# Minibinder design review: a DUF892 family protein

The target is a DUF892 family protein from Haloferacales, and the sequence used here may be a single domain of it.

Target sequence: MLYDAADDPASLSTEELREAYEAQIRRAVERVGVETAAERTGVDESDVAAVADGPAPELRLEDAAELAALDGDAPDAETIVLEVRDHLLLGMTTGVLDVDTIASNVDLDLSGQEIQQAIEGRSAMTLHELAAIQRYIEERNDR

The site is mostly helical and rich in acidic residues, including D76, E78, E83, D86, D98 and E120. Among these, P75, L82, L89, L90, M92, T93, V96 and V99 offer surface for nonpolar packing.

Starting binder sequence: MKKERKIARLERLLADYIIVKKEYEYALKNTDYDSEKAREIFEWLIEKLEERIKELKEKIKELQ

Structure prediction before any mutation:
Amino acid sequence: MLYDAADDPASLSTEELREAYEAQIRRAVERVGVETAAERTGVDESDVAAVADGPAPELRLEDAAELAALDGDAPDAETIVLEVRDHLLLGMTTGVLDVDTIASNVDLDLSGQEIQQAIEGRSAMTLHELAAIQRYIEERNDR
Amino acid sequence: MKKERKIARLERLLADYIIVKKEYEYALKNTDYDSEKAREIFEWLIEKLEERIKELKEKIKELQ
């Protein structure tokens, strides 16, 4: 879920990749409706409505995972978050990338330390930030 | 999500991390690095892989 939303993230813009995450989330939310999705997950109903309508660049990864987990075939939210963060770390190992390199090459207002905390799950990460980071790692690894 | 399915997913991640860490340890021992920066990146990544391996093992144990 989420990290696998697009077949070729390296070929997408940051916005296109984020839209692919949102499409997966929207499909899961539509199975139960916005009100029921908010009730079951504890995600703020205004945030659920925003991602259902799009765009939702500021939606937190943990909230996105709770909503995505409403899909009957999806893993639970904890597993979704874990697999997303592990996908980023494994991509960094493939490319021999550190967080300072990522910070220098993505258009985010984040230091290498802040990116490290986000990837490790020590701070929040938004869908926009996830898309920018994932897209860069995968583009770099395609070279 | 069923416990067995979750354990199976975590075990796949753990196996991947162990393989990648082993490859990195081999590369660190058997490659002359042109720069101290490259060596530092390898060492940092090995440390992160070790932390993740430990966390995954603990999580799998909790589910069993």
């Amino acid at each position: 879920m989420l990290y696998d939303a697009a077949d070729d993230p390296a070929s997408l813009s940051t916005e296109e990749l984020r839209e692919a995450y949102e499409a997966q989330i929207r499909r899961a939310v539509e199975r139960v409706g916005v009100e029921t999705a908010a009730e079951r997950t504890g995600v703020d109903e205004s945030d659920v409505a925003a991602v259902a309508d799009g765009p939702a660049p500021e939606l937190r990864l943990e909230d996105a995972a709770e909503l995505a987990a409403l899909d009957g075939d999806a893993p639970d939210a904890e597993t979704i978050v874990l697999e997303v963060r592990d996908h980023l770390l494994l991509g960094m190992t493939t490319g021999v990338l550190d967080v300072d390199t990522i910070a220098s090459n993505v258009d985010l207002d984040l230091s290498g330390q802040e990116i490290q905390q986000a990837i490790e799950g020590r701070s929040a990460m938004t869908l926009h930030e996830l898309a920018a980071i994932q897209r860069y790692i995968e583009e770099r690894n395609d070279r | 999500m069923k416990k067995e399915r979750k354990i199976a997913r975590l075990e796949r991640l753990l196996a991947d991390y162990i393989i990648v860490k082993k490859e990195y340890e081999y590369a660190l021992k058997n490659t002359d690095y042109d720069s101290e920066k490259a060596r530092e990146i390898f060492e940092w990544l090995i440390e992160k892989l070790e932390e993740r391996i430990k966390e995954l093992k603990e999580k799998i144990k909790e589910l069993q």

The 64-residue binder meets the site with two helices and its N-terminus. Residues cited with numbers up to 64 are the binder's, and all higher numbers are the target's. All structures and effects on binding described here are computed, and none has been measured. Each design mutates the incumbent, the best design so far, and is compared with it.

## 1. W44→T and R52→H

On binder helix 2, W44 rests against target M92, V99 and Q116, while R52 forms a salt bridge with D86 and touches L89. The design ranks worse, so the starting binder remains the incumbent. T44 makes no lasting contact and H52 only grazes L89. Both shorter side chains probably lack the reach, though their effects cannot be separated.

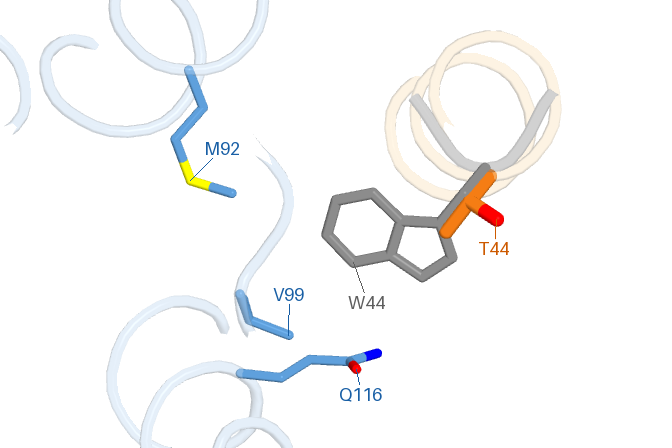
W44→T near target M92, V99 and Q116, with the old side chain in gray, the new one in orange and target residues in blue. Each close-up shows one of several predicted models, with close polar atoms joined by dashes; some don't hold up in repeat predictions, and the text doesn't count them.

## 2. Y24→F

Y24, on helix 1, lies against target T93 and hydrogen bonds to its backbone. Removing the hydroxyl is predicted to boost binding greatly, and this design becomes the incumbent. F24 keeps the packing and gives up the hydrogen bond. That bond appears dispensable here, but the contacts do not explain so large a gain.

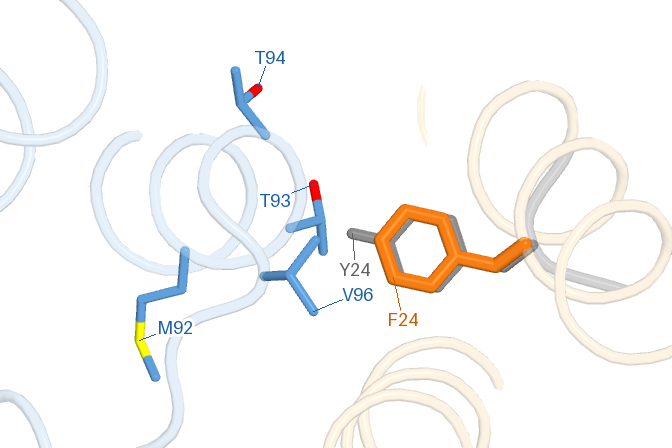
Y24→F beside target M92, T93, T94 and V96.

## 3. M1→Q, R9→N and K48→L

The N-terminal M1 touches target P75, D76 and T79. R9 on helix 1 meets P75 and pairs with E83, and K48 on helix 2 pairs with E120. Together the mutations are predicted to be highly deleterious. The binder can no longer be placed reliably, plausibly because two positive charges facing an acidic surface disappear at once.

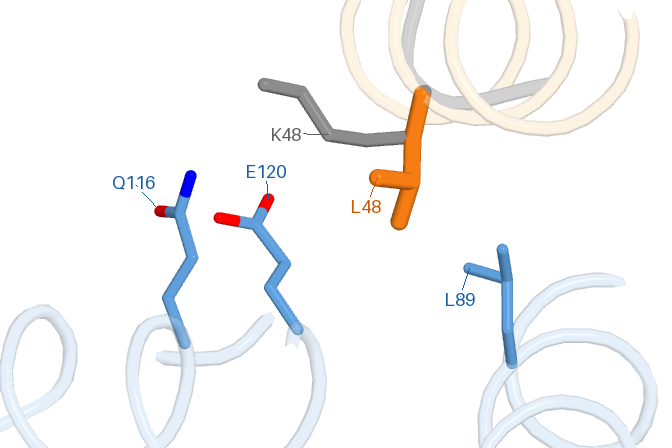
K48→L, overlaid on the incumbent's pose, with target L89, Q116 and E120.

## 4. K6→P, L13→M and L45→E

On helix 1, K6 forms salt bridges with target D76 and E78, and L13 touches D86. L45 on helix 2 sits against T93 and V96. This combination ranks far worse, and its placement on the target is uncertain. Proline may disrupt the helix and glutamate may bury a charge, but neither is tested alone.

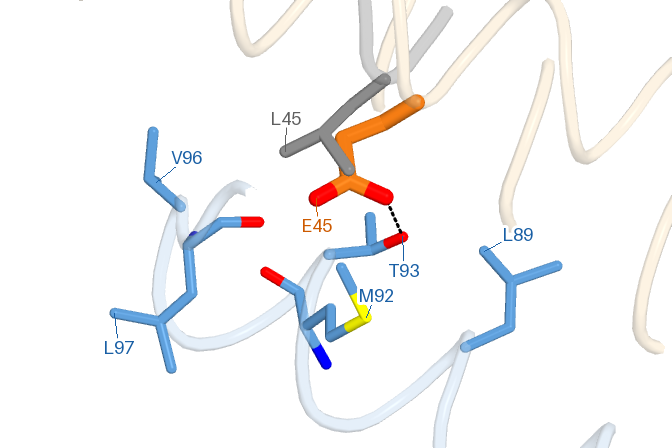
L45→E among target L89, M92, T93, V96 and L97.

## 5. R9→Y

R9 lies against target P75 and forms a salt bridge with E83. Tyrosine is predicted to diminish binding sharply. It touches T79 and E83 without pairing charges, and binder L10 and L56 both lose contact with L82. Aromatic packing seems a poor substitute for arginine's charge and reach.

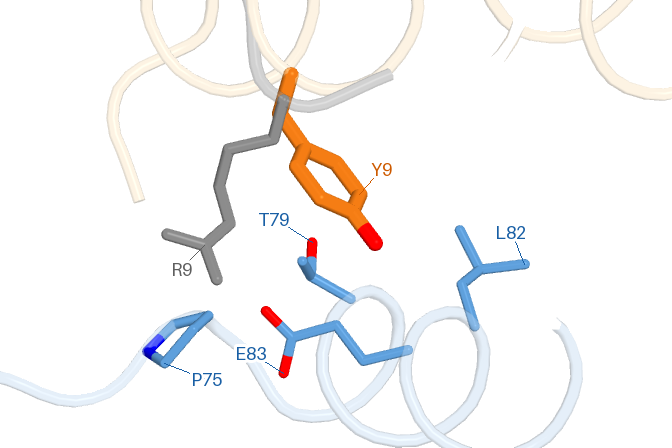
R9→Y with target P75, T79, L82 and E83.

## 6. F24→Y, R52→N and L56→F

F24 touches target T93. On helix 2, R52 pairs with D86 and leans on L89, while L56 meets L82. The three mutations are predicted to be very harmful, and no dependable bound arrangement emerges. Undoing the gain of design 2 probably contributes, as may losing the charge opposite D86.

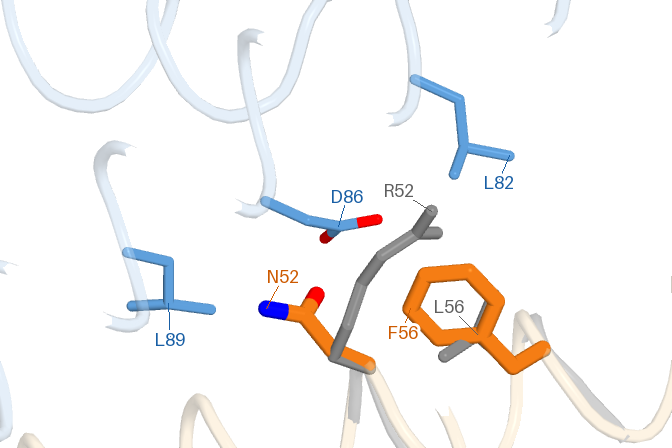
R52→N and L56→F, overlaid on the incumbent's pose, with target L82, D86 and L89.

## 7. R9→K and K37→R

R9 contacts target P75 and E83, and K37 on helix 2 forms a salt bridge with D98. Both mutations conserve charge, yet the design ranks far worse. K9 keeps the E83 bridge but leaves P75, and R37 pairs with D100 instead. The binder shifts, and M1 and K6 lose their hold on D76. Side-chain geometry appears to matter alongside charge.

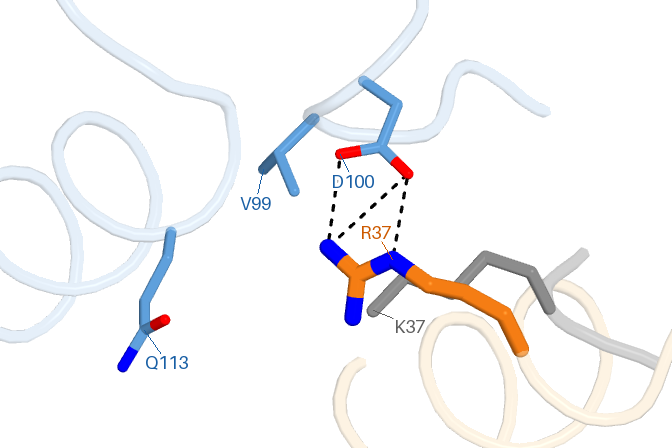
K37→R, with the earlier binder overlaid on the new pose, near target V99, D100 and Q113.

## 8. V20→E

V20, on helix 1, rests on target T93. Glutamate here is predicted to be harmful. It touches L90 and hydrogen bonds to T93, while binder W44, L45 and R52 each lose a packing contact. The new bond probably fails to repay the cost of partly burying a polar group.

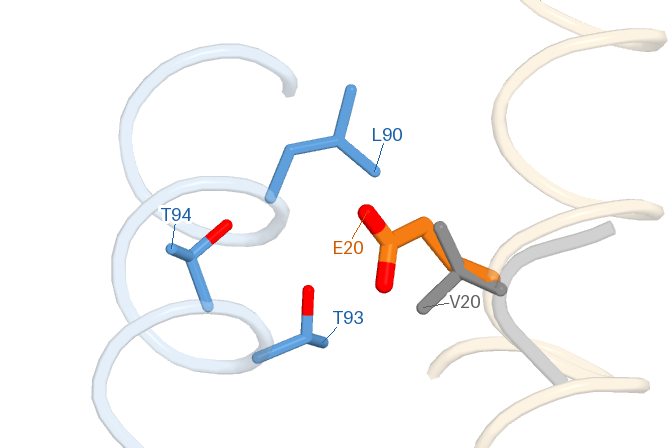
V20→E beside target L90, T93 and T94.

## 9. K48→M

K48 forms a salt bridge with target E120. With methionine in its place, the design ranks worse. M48 lies against L89 and E120, and binder W44 gains a hydrogen bond to Q116, but L10 and L56 leave L82. Since methionine is of similar length, the missing charge is the likely cause.

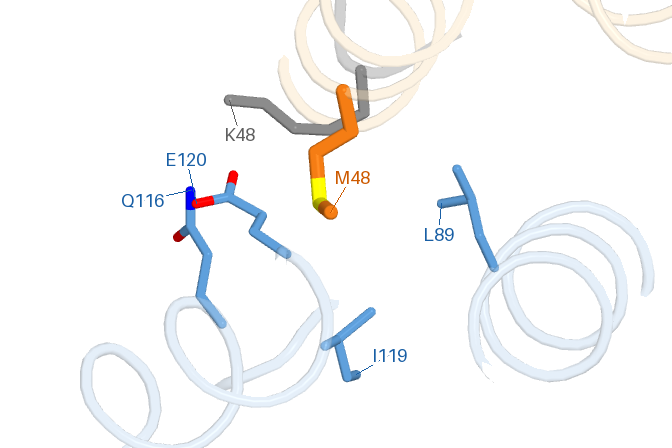
K48→M with target L89, Q116, I119 and E120.

## 10. R9→M, W44→K and R52→D

R9 and R52 pair with target E83 and D86 respectively, and W44 covers M92, D98 and V99. The set is predicted to be strongly deleterious. The binder moves: M9 retains only P75, K44 just brushes Q116 and E120, and D52 turns to L82 and pairs with R85. That new salt bridge apparently cannot replace the original bridges and the tryptophan's broad surface.

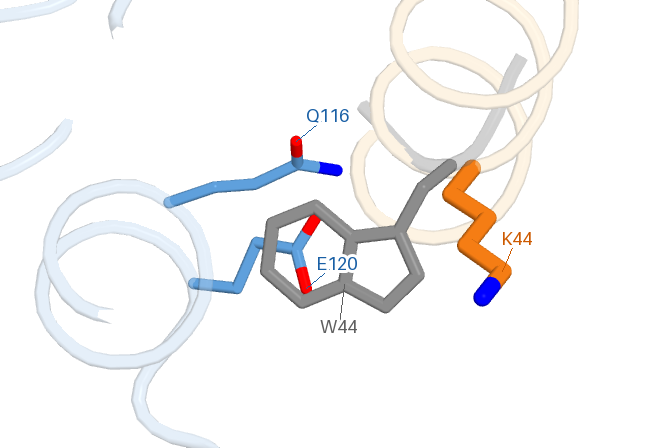
W44→K, with the earlier binder overlaid on the new pose, near target Q116 and E120.

## 11. V20→Q

V20 presents a small nonpolar surface to target T93. Glutamine is predicted to diminish binding greatly, although it keeps that contact and adds a hydrogen bond to T93. Taken with design 8, this suggests that a longer polar side chain is unwelcome, charged or not. The contacts do not show why glutamine costs more.

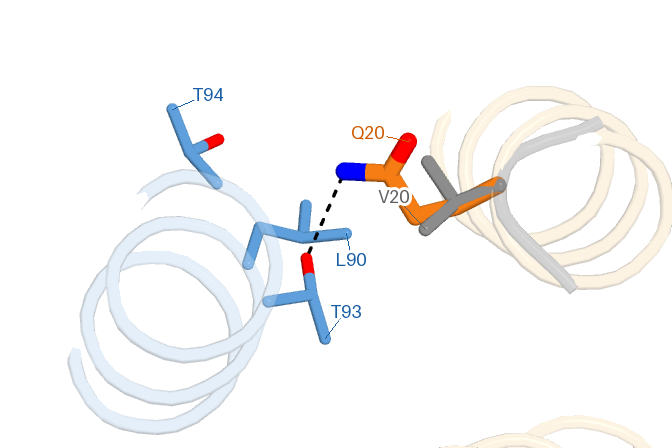
V20→Q beside target L90, T93 and T94.

## 12. Y17→F, T31→V and R52→S

Y17 on helix 1 lies across target D86, L89 and L90 and hydrogen bonds to D86. T31, in the binder's loop, has no stable partner, and R52 pairs with D86 and touches L89. The result ranks far worse. F17 keeps the packing, V31 stays clear, and S52 hydrogen bonds to D86, while M1 and K6 lose contacts. Taking both the hydroxyl and the countercharge away from D86 may be the problem.

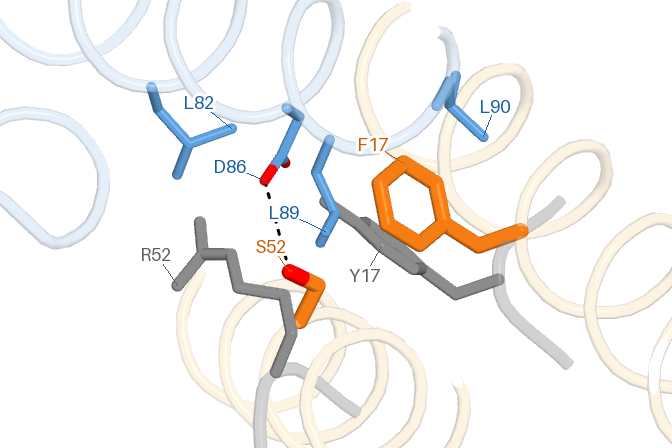
Y17→F and R52→S with target L82, D86, L89 and L90.

## 13. M1→S

M1 sits against target P75, D76 and T79. Shortening it to serine is predicted to be deleterious. S1 finds no lasting contact, and binder W44 loses D98. Even at the chain's end, methionine's long nonpolar side chain seems to provide a useful anchor.

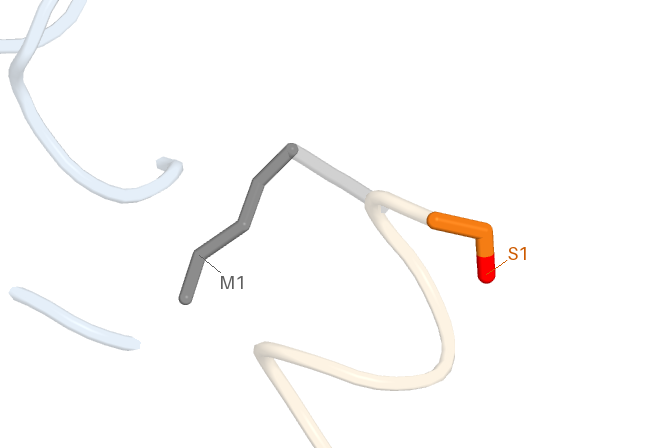
M1→S, with the earlier binder overlaid on the new pose and no target residue near enough to draw.

## 14. L45→N

L45 nestles against target T93 and V96. Asparagine, similar in size but polar, is predicted to diminish binding. N45 keeps only T93. Elsewhere Y17 loses L89, V20 trades T93 for L90, and the bridge from K37 to D98 breaks. Leucine probably helps seat both helices on this nonpolar patch.

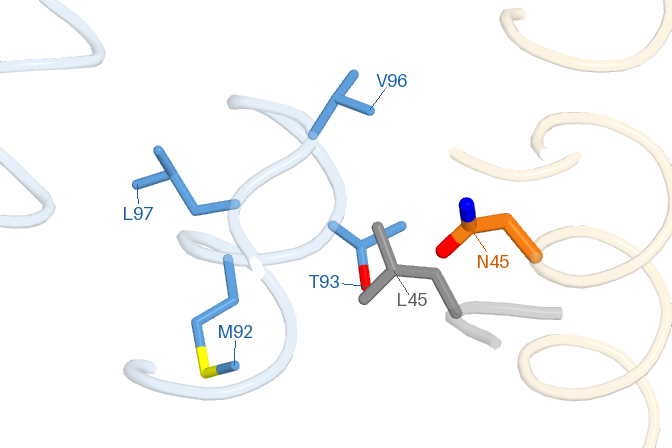
L45→N among target M92, T93, V96 and L97.

## 15. M1→N and K48→L

M1 touches target P75, D76 and T79, and K48 pairs with E120. This design ranks far worse, leaving design 2 as the incumbent. N1 disengages, and L48 lies against L89 and E120 with no salt bridge. The losses resemble those of designs 9 and 13, so both mutations likely contribute.

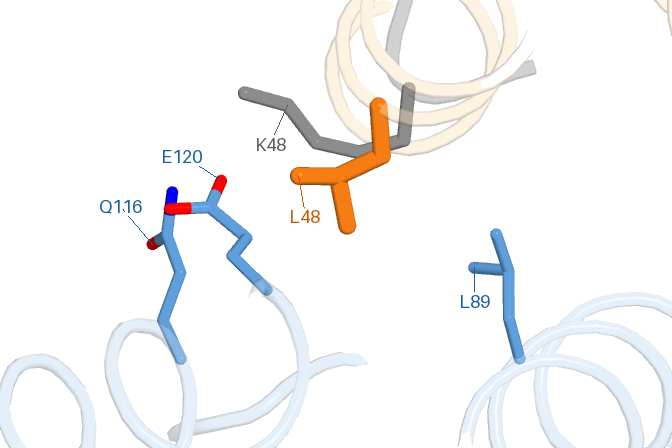
K48→L with target L89, Q116 and E120.

## 16. Y17→F and E51→K

Y17 hydrogen bonds to target D86 and covers D86, L89 and L90. E51, on helix 2, sits close to the like-charged E120. The pair is predicted to be beneficial, and both mutations enter the incumbent. F17 preserves the packing without the hydrogen bond, and K51 has no steady partner. Relief of repulsion from E120 is a plausible reason, though neither mutation is isolated. Unlike in design 12, R52 remains to balance D86.

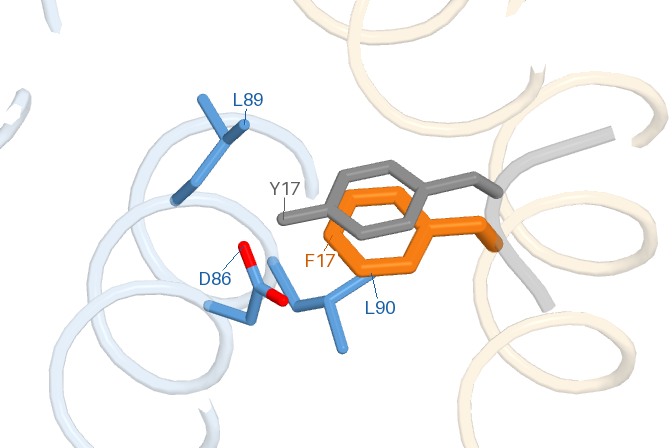
Y17→F against target D86, L89 and L90.

## 17. L10→I, F24→Y and L49→I

L10 on helix 1 touches target L82, F24 now meets both T93 and V96, and L49 on helix 2 touches T93. The combination is predicted to be helpful and becomes the incumbent. I10 has no persistent contact, Y24 regains its hydrogen bond to the T93 backbone, and I49 stays on T93.

Along helix 1, R9 gains T79, L13 gains E83 and D16 gains L90, while some other packing is lost. The branched isoleucines may adjust how the helices sit. Because design 2 favors phenylalanine at position 24, tyrosine could be either suited to this new setting or a cost that the other mutations outweigh.

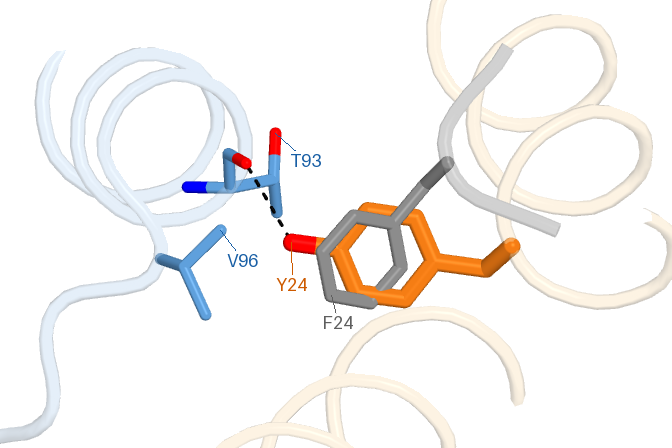
F24→Y beside target T93 and V96.

## 18. I41→A and K59→M

On helix 2, I41 lies against target V96 and D98, and K59 forms a salt bridge with E78. The design ranks worse and is not kept. A41 reaches only D98, and M59 exchanges the bridge for contact with L82. Reduced packing, lost charge or both could be responsible.

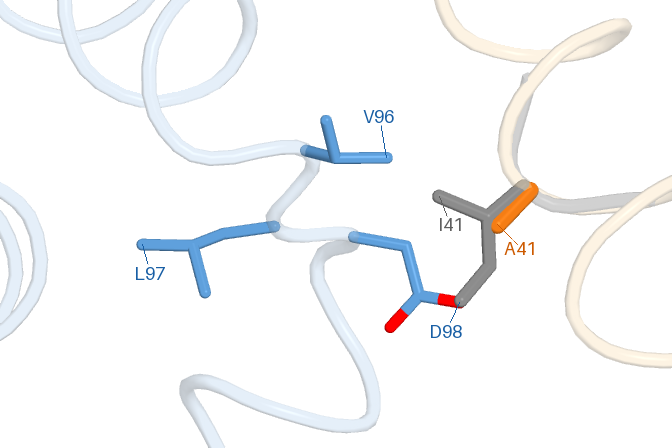
I41→A with target V96, L97 and D98.

## 19. V20→A, I41→A and K48→R

V20 touches target T93, I41 covers V96 and D98, and K48 pairs with E120. These mutations are predicted to diminish binding severely, so the incumbent stands. A20 still meets T93, A41 loses V96, and R48 lies on L89 without bridging to E120. Farther away, M1, K6 and R9 each lose a contact. Trimming two nonpolar side chains while displacing a charge probably unsettles the wider interface.

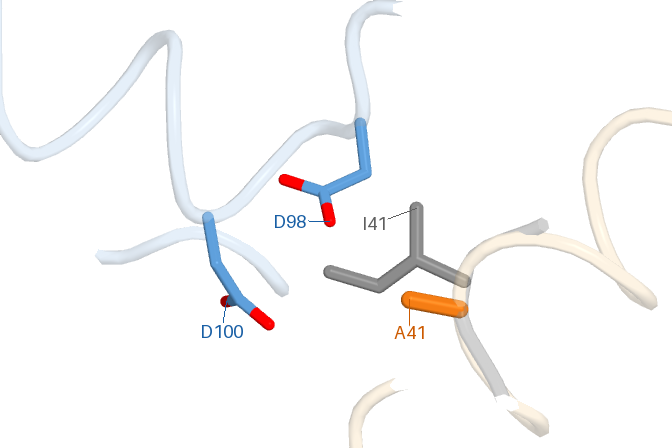
I41→A, with the earlier binder overlaid on the new pose, near target D98 and D100.

## The final design and what the target favors

Design 17 is the best overall and ranks far better than the start, with a confidently predicted interface. It carries L10→I, Y17→F, L49→I and E51→K, and position 24 has returned to tyrosine.

Final binder sequence: MKKERKIARIERLLADFIIVKKEYEYALKNTDYDSEKAREIFEWLIEKIEKRIKELKEKIKELQ

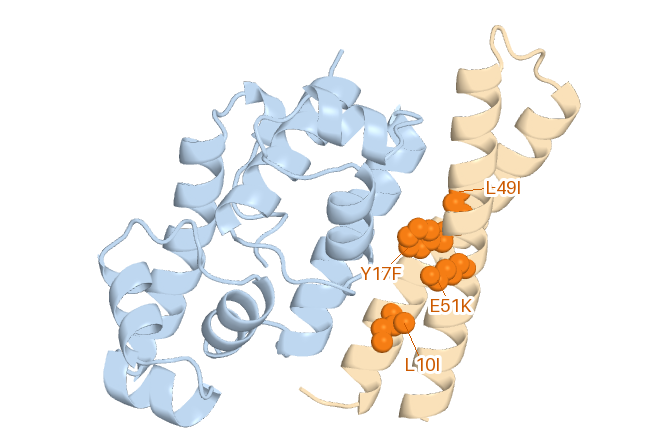
The final complex, with the target in pale blue, the binder in pale orange and side chains that differ from the start as orange spheres.

The predictions favor a nonpolar center. Binder F17 covers target L89 and L90, V20 and I49 meet T93, and I41, W44 and L45 spread over the patch formed by M92, V96 and V99. Single mutations support a compact hydrophobic residue at 20, leucine at 45 and a long nonpolar side chain at 1. Position 24 holds an aromatic ring against T93. Phenylalanine wins the only isolated comparison there and is untested alongside the two new isoleucines.

Around that center, the predictions favor positive side chains that reach particular target acids: K6 to D76 and E78, R9 to E83, K48 to E120, R52 to D86 and K59 to E78. The evidence is cleanest for R9 and K48. Every design that replaces R52 also ranks lower, though always with other mutations present. An acid at 51 is probably best avoided, although K51 ends up near the like-charged target R122.

The predictions disfavor polar residues at 20 and 45, even when they add a hydrogen bond, and trading salt bridges for packing. Combined mutations also argue against shrinking I41 or W44, placing proline in helix 1, or treating lysine and arginine as interchangeable.